# Side-chain replacements in a minibinder against Mobilitalea sibirica acylphosphatase

The target is acylphosphatase from Mobilitalea sibirica.

Target sequence: MILMKFLKKMRNEYVKYQVKNIRYPEFTSGCILRKKYVFSGRVQHVGFRKEVYLIAQKIGLTGWIQNRTDGKVEAQIQGEKSKIEFLIRYMKSLKRIRITNLEEKDITILNQDNDFTII

Starting minibinder: DEEEEVDAGVRVSLKRVEDDDGDEVLVAKVKYGKKTYYGAAFLDNGDDEIPFLIFNDSYNLIAAADKVDPDDDKAIKKAQAKAVKKAVKKSN

The predicted pose of the binder on its target:
């Protein structure tokens, strides 16, 4: 029997492997922005939150992401514009995750936002 | 779930489980020689074929298997056996 701790360890290695194979562009330095997103479609129970989390950690975006009870995923993402745009473009390019609608809103920056978390 | 001899000296069983976020995980238990290995793949993006990562019995990563269709159990088991045998030969 496999304990949940070992599943978590294996999951962490698996996601690192997938994120490591992403070809990241050279990012343009720019202003820090904070944006609120609401994702609709096939976005829950498909690894959406975990992939966003690891990409955000890798490229230095902060904020949070969570599943909503209505089946949507909500996030607040803060960082350089080019990095946020890359993350959104990358998530839109995935075949199994299917974003059918995306709401985007500029919101006020949080001065002490130091991590990206899954709620 | 049933253990199957896939190649001479390699026995593989496959199990689907959910992690604590509700994501489906495919876990292969591979017996080769006197040791056990684990293959794991997490169903998380729309690719038709996905890799399995191969772990030893301390759950440390040792290899990656060729990409396979996650719905093709026979192909999964063959890829697991191939990856484990290859990883063991390289460590010798």
């Amino acid at each position: 029997m496999i304990l949940m701790k070992f599943l978590k360890k294996m999951r962490n290695e698996y996601v690192k492997y997938q994120v490591k194979n992403i070809r990241y562009p050279e990012f343009t330095s720019g202003c820090i922005l904070r944006k609120k997103y609401v994702f609709s479609g096939r976005v829950q129970h498909v690894g959406f939150r975990k992939e966003v989390y690891l990409i955000a950690q890798k490229i230095g975006l902060t904020g949070w992401i969570q599943n909503r009870t209505d089946g949507k995923v909500e996030a607040q993402i803060q960082g350089e514009k080019s990095k946020i745009e890359f993350l959104i473009r990358y998530m839109k390019s995935l075949k199994r995750i299917r974003i059918t609608n995306l709401e985007e809103k500029d919101i006020t920056i949080l001065n002490q936002d130091n991590d990206f978390t899954i709620i | 779930d049933e253990e199957e001899e896939v190649d001479a000296g390699v026995r593989v069983s496959l199990k689907r489980v959910e992690d604590d976020d509700g994501d489906e995980v495919l876990v292969a238990k591979v017996k080769y020689g006197k040791k056990t290995y684990y293959g794991a793949a997490f169903l998380d993006n729309g690719d038709d074929e996905i890799p399995f990562l191969i772990f030893n019995d301390s759950y440390n990563l040792i290899a990656a298997a060729d990409k396979v269709d996650p719905d093709d159990d026979k192909a999964i088991k063959k890829a697991q056996a191939k990856a484990v045998k290859k990883a063991v030969k390289k460590s010798n």

Every structure and binding outcome here is a computed prediction, and nothing has been measured.

## A41F and F55I

With A41F and F55I, the design ranks worse than the starting binder, which remains the working design. Binder Ala41, on strand 4, originally rests against the target's Tyr14, while Phe55, on strand 5, covers its helical Met10 and Glu13. No reliable binding arrangement emerges, so crowding at 41 and the missing ring at 55 are only possible explanations.

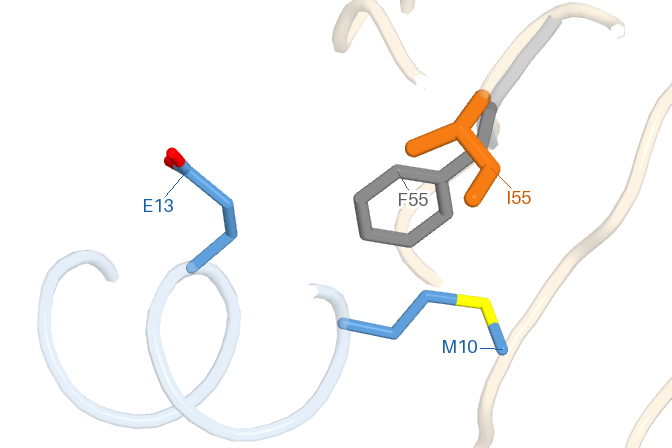
F55I overlaid on the earlier pose near target Met10 and Glu13, with the old side chain gray, the new one orange and target residues blue. Only one of the repeated predictions is pictured each time, with dashes for its possible hydrogen bonds; the text follows the consensus of the predictions, so the two can differ.

## D23N and P51K

The pairing of D23N and P51K ranks about level and is not kept. On binder strand 3, neutral Asn23 gives up aspartate's salt bridges to target Arg11 and Lys50, but hydrogen-bonds to Arg42 and the His45 backbone, which may compensate. Binder loop residue Lys51 preserves proline's backbone hydrogen bond to target Tyr14 and its packing on Tyr17.

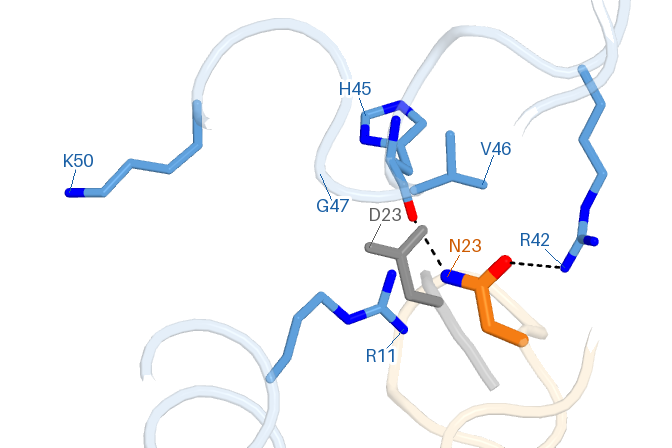
D23N with target Arg11, Arg42, His45, Val46, Gly47 and Lys50.

## F55L and S58M

F55L with S58M comes out far behind in the prediction and is dropped. Binder Ser58, in a loop, only grazes target Lys9 beforehand, and the variant cannot be placed with confidence. Leucine may cover target Met10 and Glu13 less well than a flat ring, though the larger Met58 could also contribute.

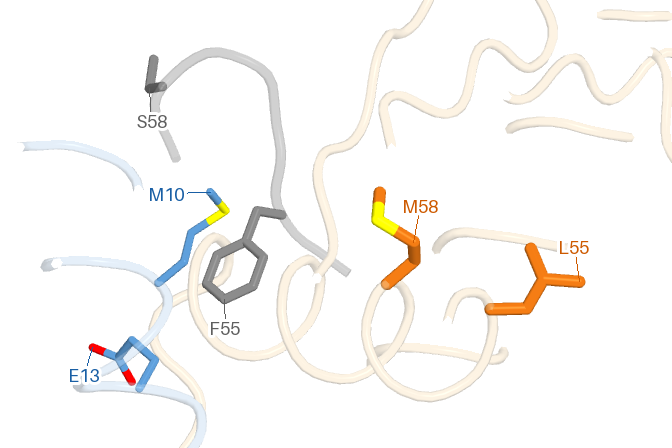
F55L and S58M overlaid on the earlier pose, beside target Met10 and Glu13.

## D19Y and F55Y

Introducing D19Y and F55Y leaves the ranking essentially unchanged, so the working design stays. Binder Tyr19, on strand 2, trades a salt bridge with target Lys50 for packing against Arg11. Binder Tyr55 still lies on target Met10 and adds hydrogen bonds to that residue's backbone and to Glu13. An aromatic ring with a hydroxyl appears tolerable here.

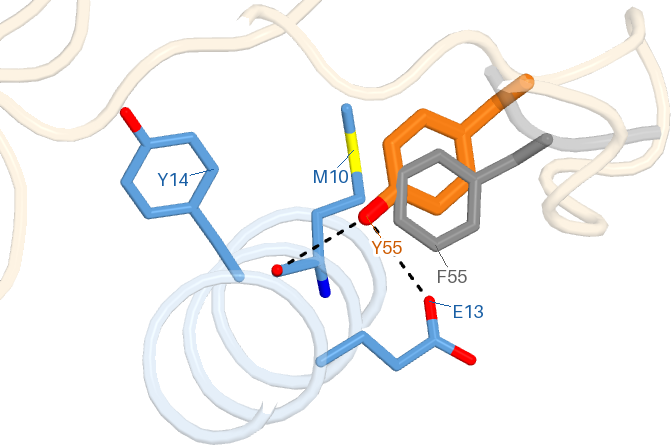
F55Y beside target Met10, Glu13 and Tyr14.

## D23Y and A40Y

The design carrying D23Y and A40Y ranks better and becomes the working design. Binder Tyr23 exchanges aspartate's salt bridges for packing against target Arg11, Val46, Gly47 and Arg96, with hydrogen bonds to the Val46 and Gly47 backbone. On strand 4, Ala40 reaches only target Met10, whereas Tyr40 spans Met10, Arg11 and Tyr14.

Binder Asp21 also picks up a salt bridge to target Arg11. Broader coverage by the rings plausibly explains the gain, but their shares cannot be separated.

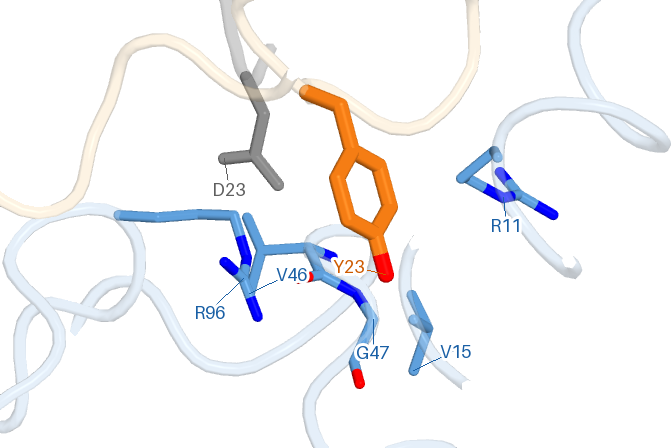
D23Y with target Arg11, Val15, Val46, Gly47 and Arg96, the old binder overlaid on the new pose.

## D20V and D44Q

Together, D20V and D44Q come out behind in the prediction, and neither is retained. Both sit in binder loops. Val20 touches target Met4 just as aspartate does. Gln44 still leans on target Arg96 but loses the backbone-to-backbone hydrogen bond with it, perhaps because the longer side chain disturbs the loop. Removing negative charge near a basic surface might also matter.

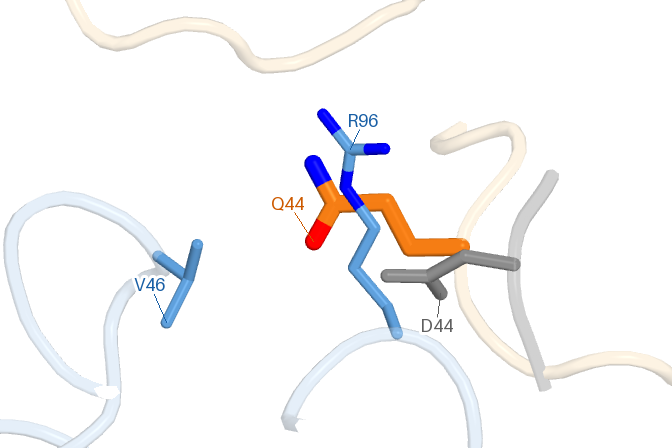
D44Q near target Val46 and Arg96.

## D20N and A41R

D20N plus A41R ranks much like the working design and is set aside. Binder Asn20 keeps the contact with target Met4, and Arg41 packs against target Tyr14 as alanine does. Neither finds a new partner, and position 41 can apparently accommodate a long side chain.

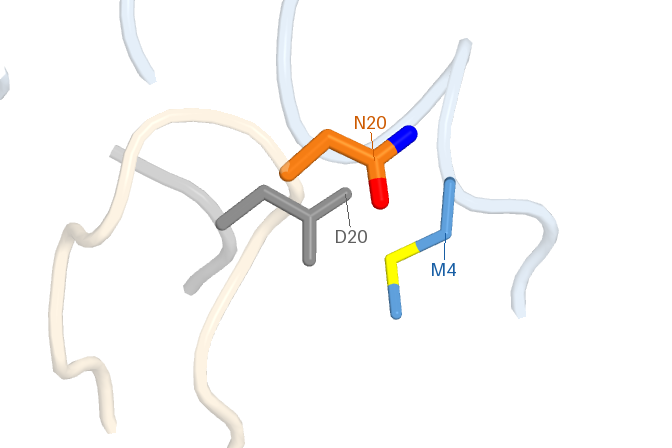
D20N beside target Met4.

## G39A and D44N

The prediction puts G39A with D44N ahead, making this the working design. Binder position 39, on strand 4, has no lasting target contact before or after. Asn44 retains aspartate's packing and backbone hydrogen bond with target Arg96.

The contacts do not explain the improvement. Alanine might steady the strand, or the loop might prefer a short neutral side chain.

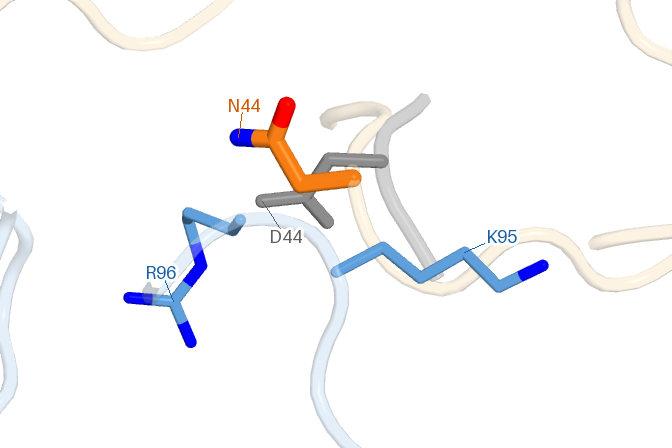
D44N beside target Lys95 and Arg96.

## Y40F and F55M

Combining Y40F and F55M gives a design that ranks worse and is discarded. Without the hydroxyl, binder Phe40 holds target Met10 and Tyr14 but no longer reaches Arg11. Binder Met55 keeps target Met10 while swapping Glu13 for Lys9. Either change could loosen the fit along the helix.

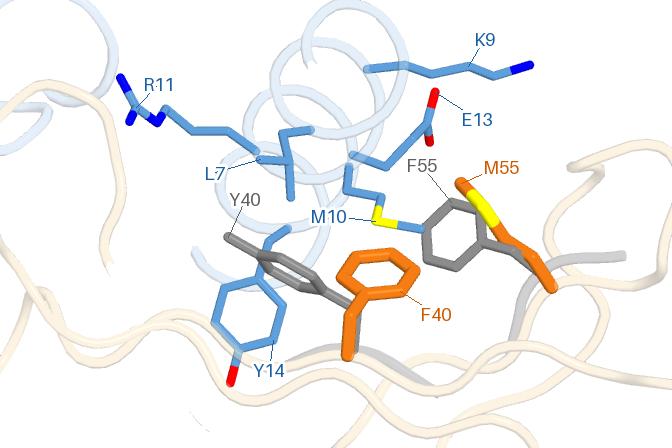
Y40F and F55M among target Leu7, Lys9, Met10, Arg11, Glu13 and Tyr14.

## V27W and Y59I

V27W and Y59I rank far worse as a pair, leaving the working design in place. Binder Val27, on strand 3, merely brushes target Leu7, and tryptophan does little more at Met4. In the working design, binder loop residue Tyr59 packs against target Phe6 and Met10 and makes a backbone hydrogen bond to Lys9. Ile59 contacts Leu3 instead.

The binder shifts, and its Tyr40 loses target Met10. Losing an aromatic anchor, adding tryptophan's bulk, or both could be responsible.

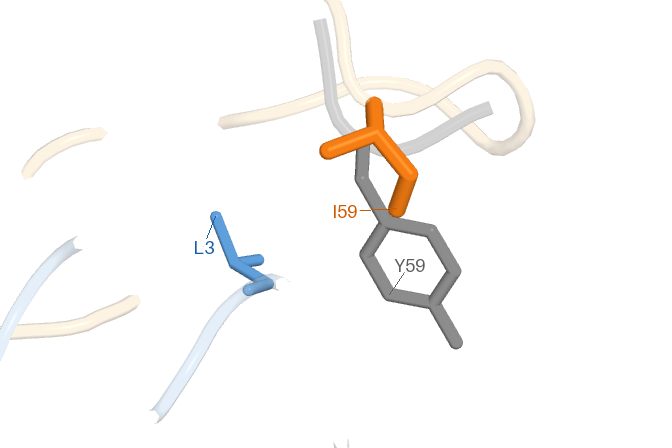
Y59I near target Leu3, with the old binder overlaid on the new pose.

## D19E and D21Y

The ranking hardly moves with D19E and D21Y, and they are not carried forward. By now binder Asp19 forms a salt bridge with target Arg11, which glutamate preserves. Binder loop residue Tyr21 gives up aspartate's bridge to that arginine and packs on target His45. The remaining acid and the new packing may offset the loss.

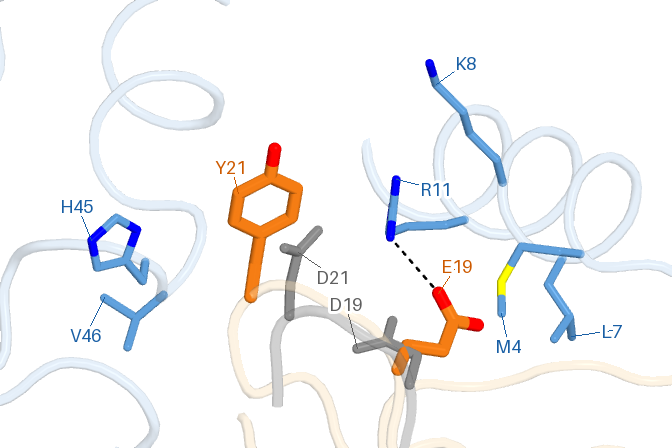
D21Y and D19E with target Met4, Leu7, Lys8, Arg11, His45 and Val46.

## L53V and N60F

This design, with L53V and N60F, falls far behind in the prediction and is abandoned. Beforehand, binder Leu53 on strand 5 lies against target Glu13, Tyr14 and Tyr17, and loop residue Asn60 hydrogen-bonds to target Lys9. Valine has less reach, and phenylalanine's side chain cannot make that bond. Both are plausible causes, but there is no dependable modelled complex to inspect.

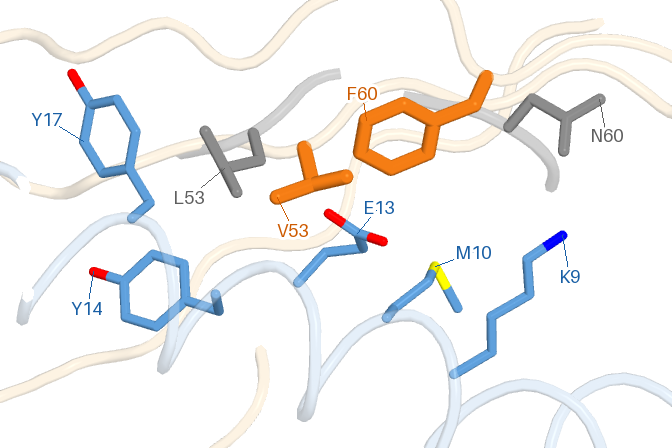
L53V and N60F overlaid on the earlier pose, near target Lys9, Met10, Glu13, Tyr14 and Tyr17.

## Y40M and P51V

With Y40M and P51V the design ranks worse, so both are dropped. Binder Met40 reaches target Met10 and Arg11 but loses Tyr14, while Val51 reproduces proline's contacts with target Tyr14 and Tyr17. That points toward the missing ring, although removing proline could also make the loop more flexible.

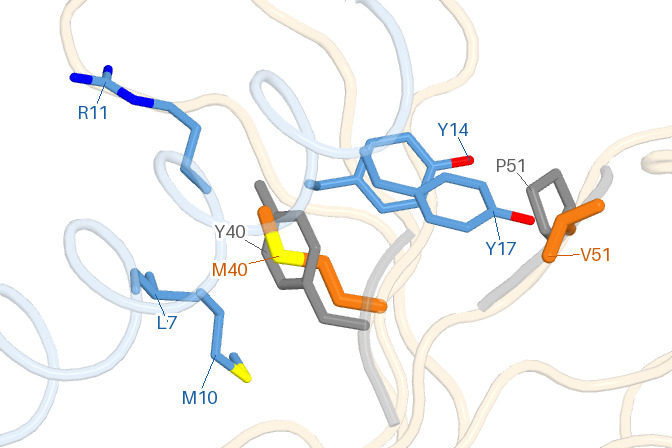
Y40M and P51V with target Leu7, Met10, Arg11, Tyr14 and Tyr17.

## D19Y and Y40L

D19Y alongside Y40L comes out behind the working design in the prediction and is not adopted. Binder Tyr19 abandons the salt bridge to target Arg11 for packing on Met4 and Leu7, and Leu40 keeps only target Met10. Phenylalanine, methionine and leucine at 40 each cover less of the helix than tyrosine. This suggests that its full span matters, though each comes with another replacement.

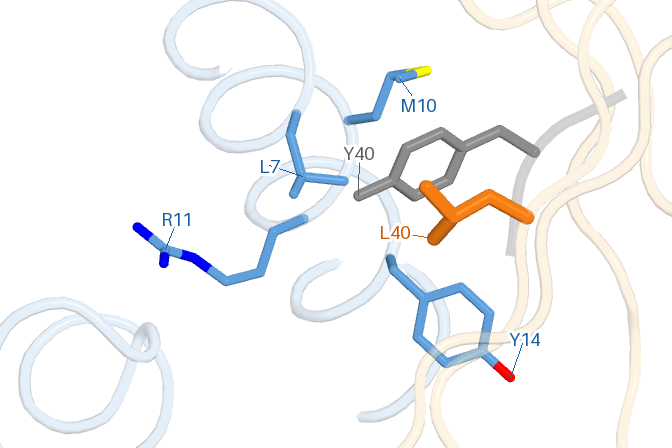
Y40L beside target Leu7, Met10, Arg11 and Tyr14.

## F42M and F55N

The F42M and F55N design ranks far worse and goes no further. In the working design, binder Phe42 on strand 4 contacts target Arg11, Tyr14, Val15 and Gln18, and Phe55 covers Met10 and Glu13. The variant has no trustworthy placement. Small, polar asparagine seems a poor cover for methionine, but an effect from Met42 cannot be excluded.

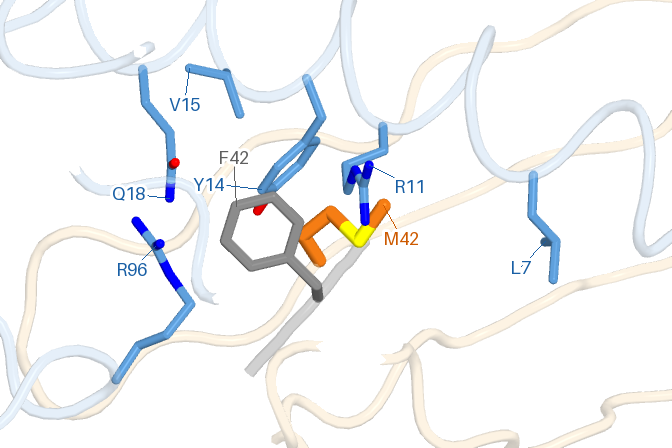
F42M overlaid on the earlier pose, with target Leu7, Arg11, Tyr14, Val15, Gln18 and Arg96.

## A41G and F42I

A41G with F42I comes out far ahead in the prediction and takes over as the working design. Both make less contact: binder Gly41 only skims target Tyr14, and Ile42 retains just Tyr14 from phenylalanine's broad patch.

Elsewhere, binder Tyr23 gains packing on target Val15 and a hydrogen bond to Glu51, while Val27 settles against target Leu7. Trimming strand 4 may let these neighbors seat better, and β-branched isoleucine generally suits a strand. Neither replacement can be credited alone.

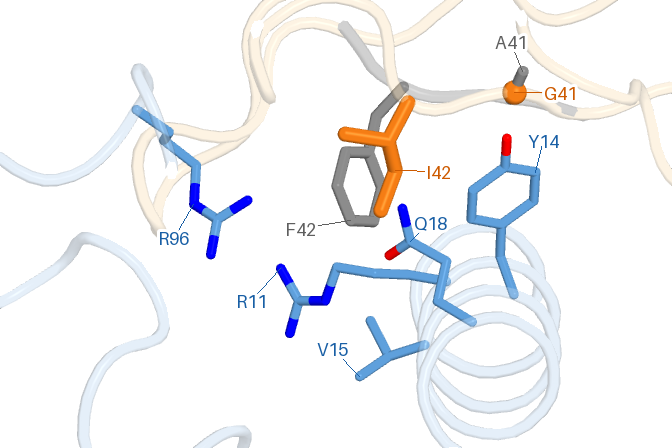
F42I and A41G with target Arg11, Tyr14, Val15, Gln18 and Arg96.

## What this target wants from a binder

The best design overall carries D23Y, G39A, A40Y, A41G, F42I and D44N. It ranks far better than the start, with a confidently predicted interface.

Final sequence: DEEEEVDAGVRVSLKRVEDDDGYEVLVAKVKYGKKTYYAYGILNNGDDEIPFLIFNDSYNLIAAADKVDPDDDKAIKKAQAKAVKKAVKKSN

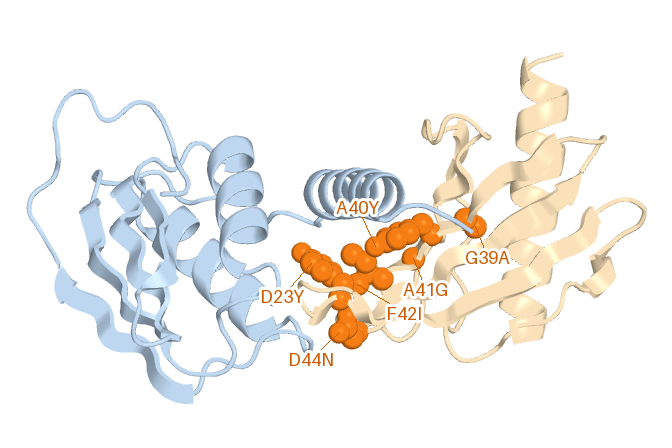
The final complex, with the target pale blue, the binder pale orange and side chains that differ from the start as orange spheres.

The predictions favor aromatic and hydrophobic cover along the target helix from Phe6 to Gln18. Binder Tyr40 spans target Met10, Arg11 and Tyr14. Phe55, where tyrosine also seems acceptable, covers Met10 and Glu13, while Tyr59 lies on Ile2, Phe6 and Met10, and Leu53 on Tyr14 and Tyr17. Binder Tyr23 links this helix to the target's Gly47 and Arg96 loops, and is favored alongside the compact pair Gly41 and Ile42.

Around the edges, the modelled binder offers acids at 19 to 21 to target Arg11 and Lys8. Its Asn44 and Asn45 hydrogen-bond along the target's Lys95–Arg96 loop, and Asn60 pairs with target Lys9.

The predictions disfavor designs that lose tyrosine at binder position 40, lose the ring at 55 or 59, shorten Leu53, or put glutamine at 44. Because all replacements come in pairs, each of these single-position preferences is an inference.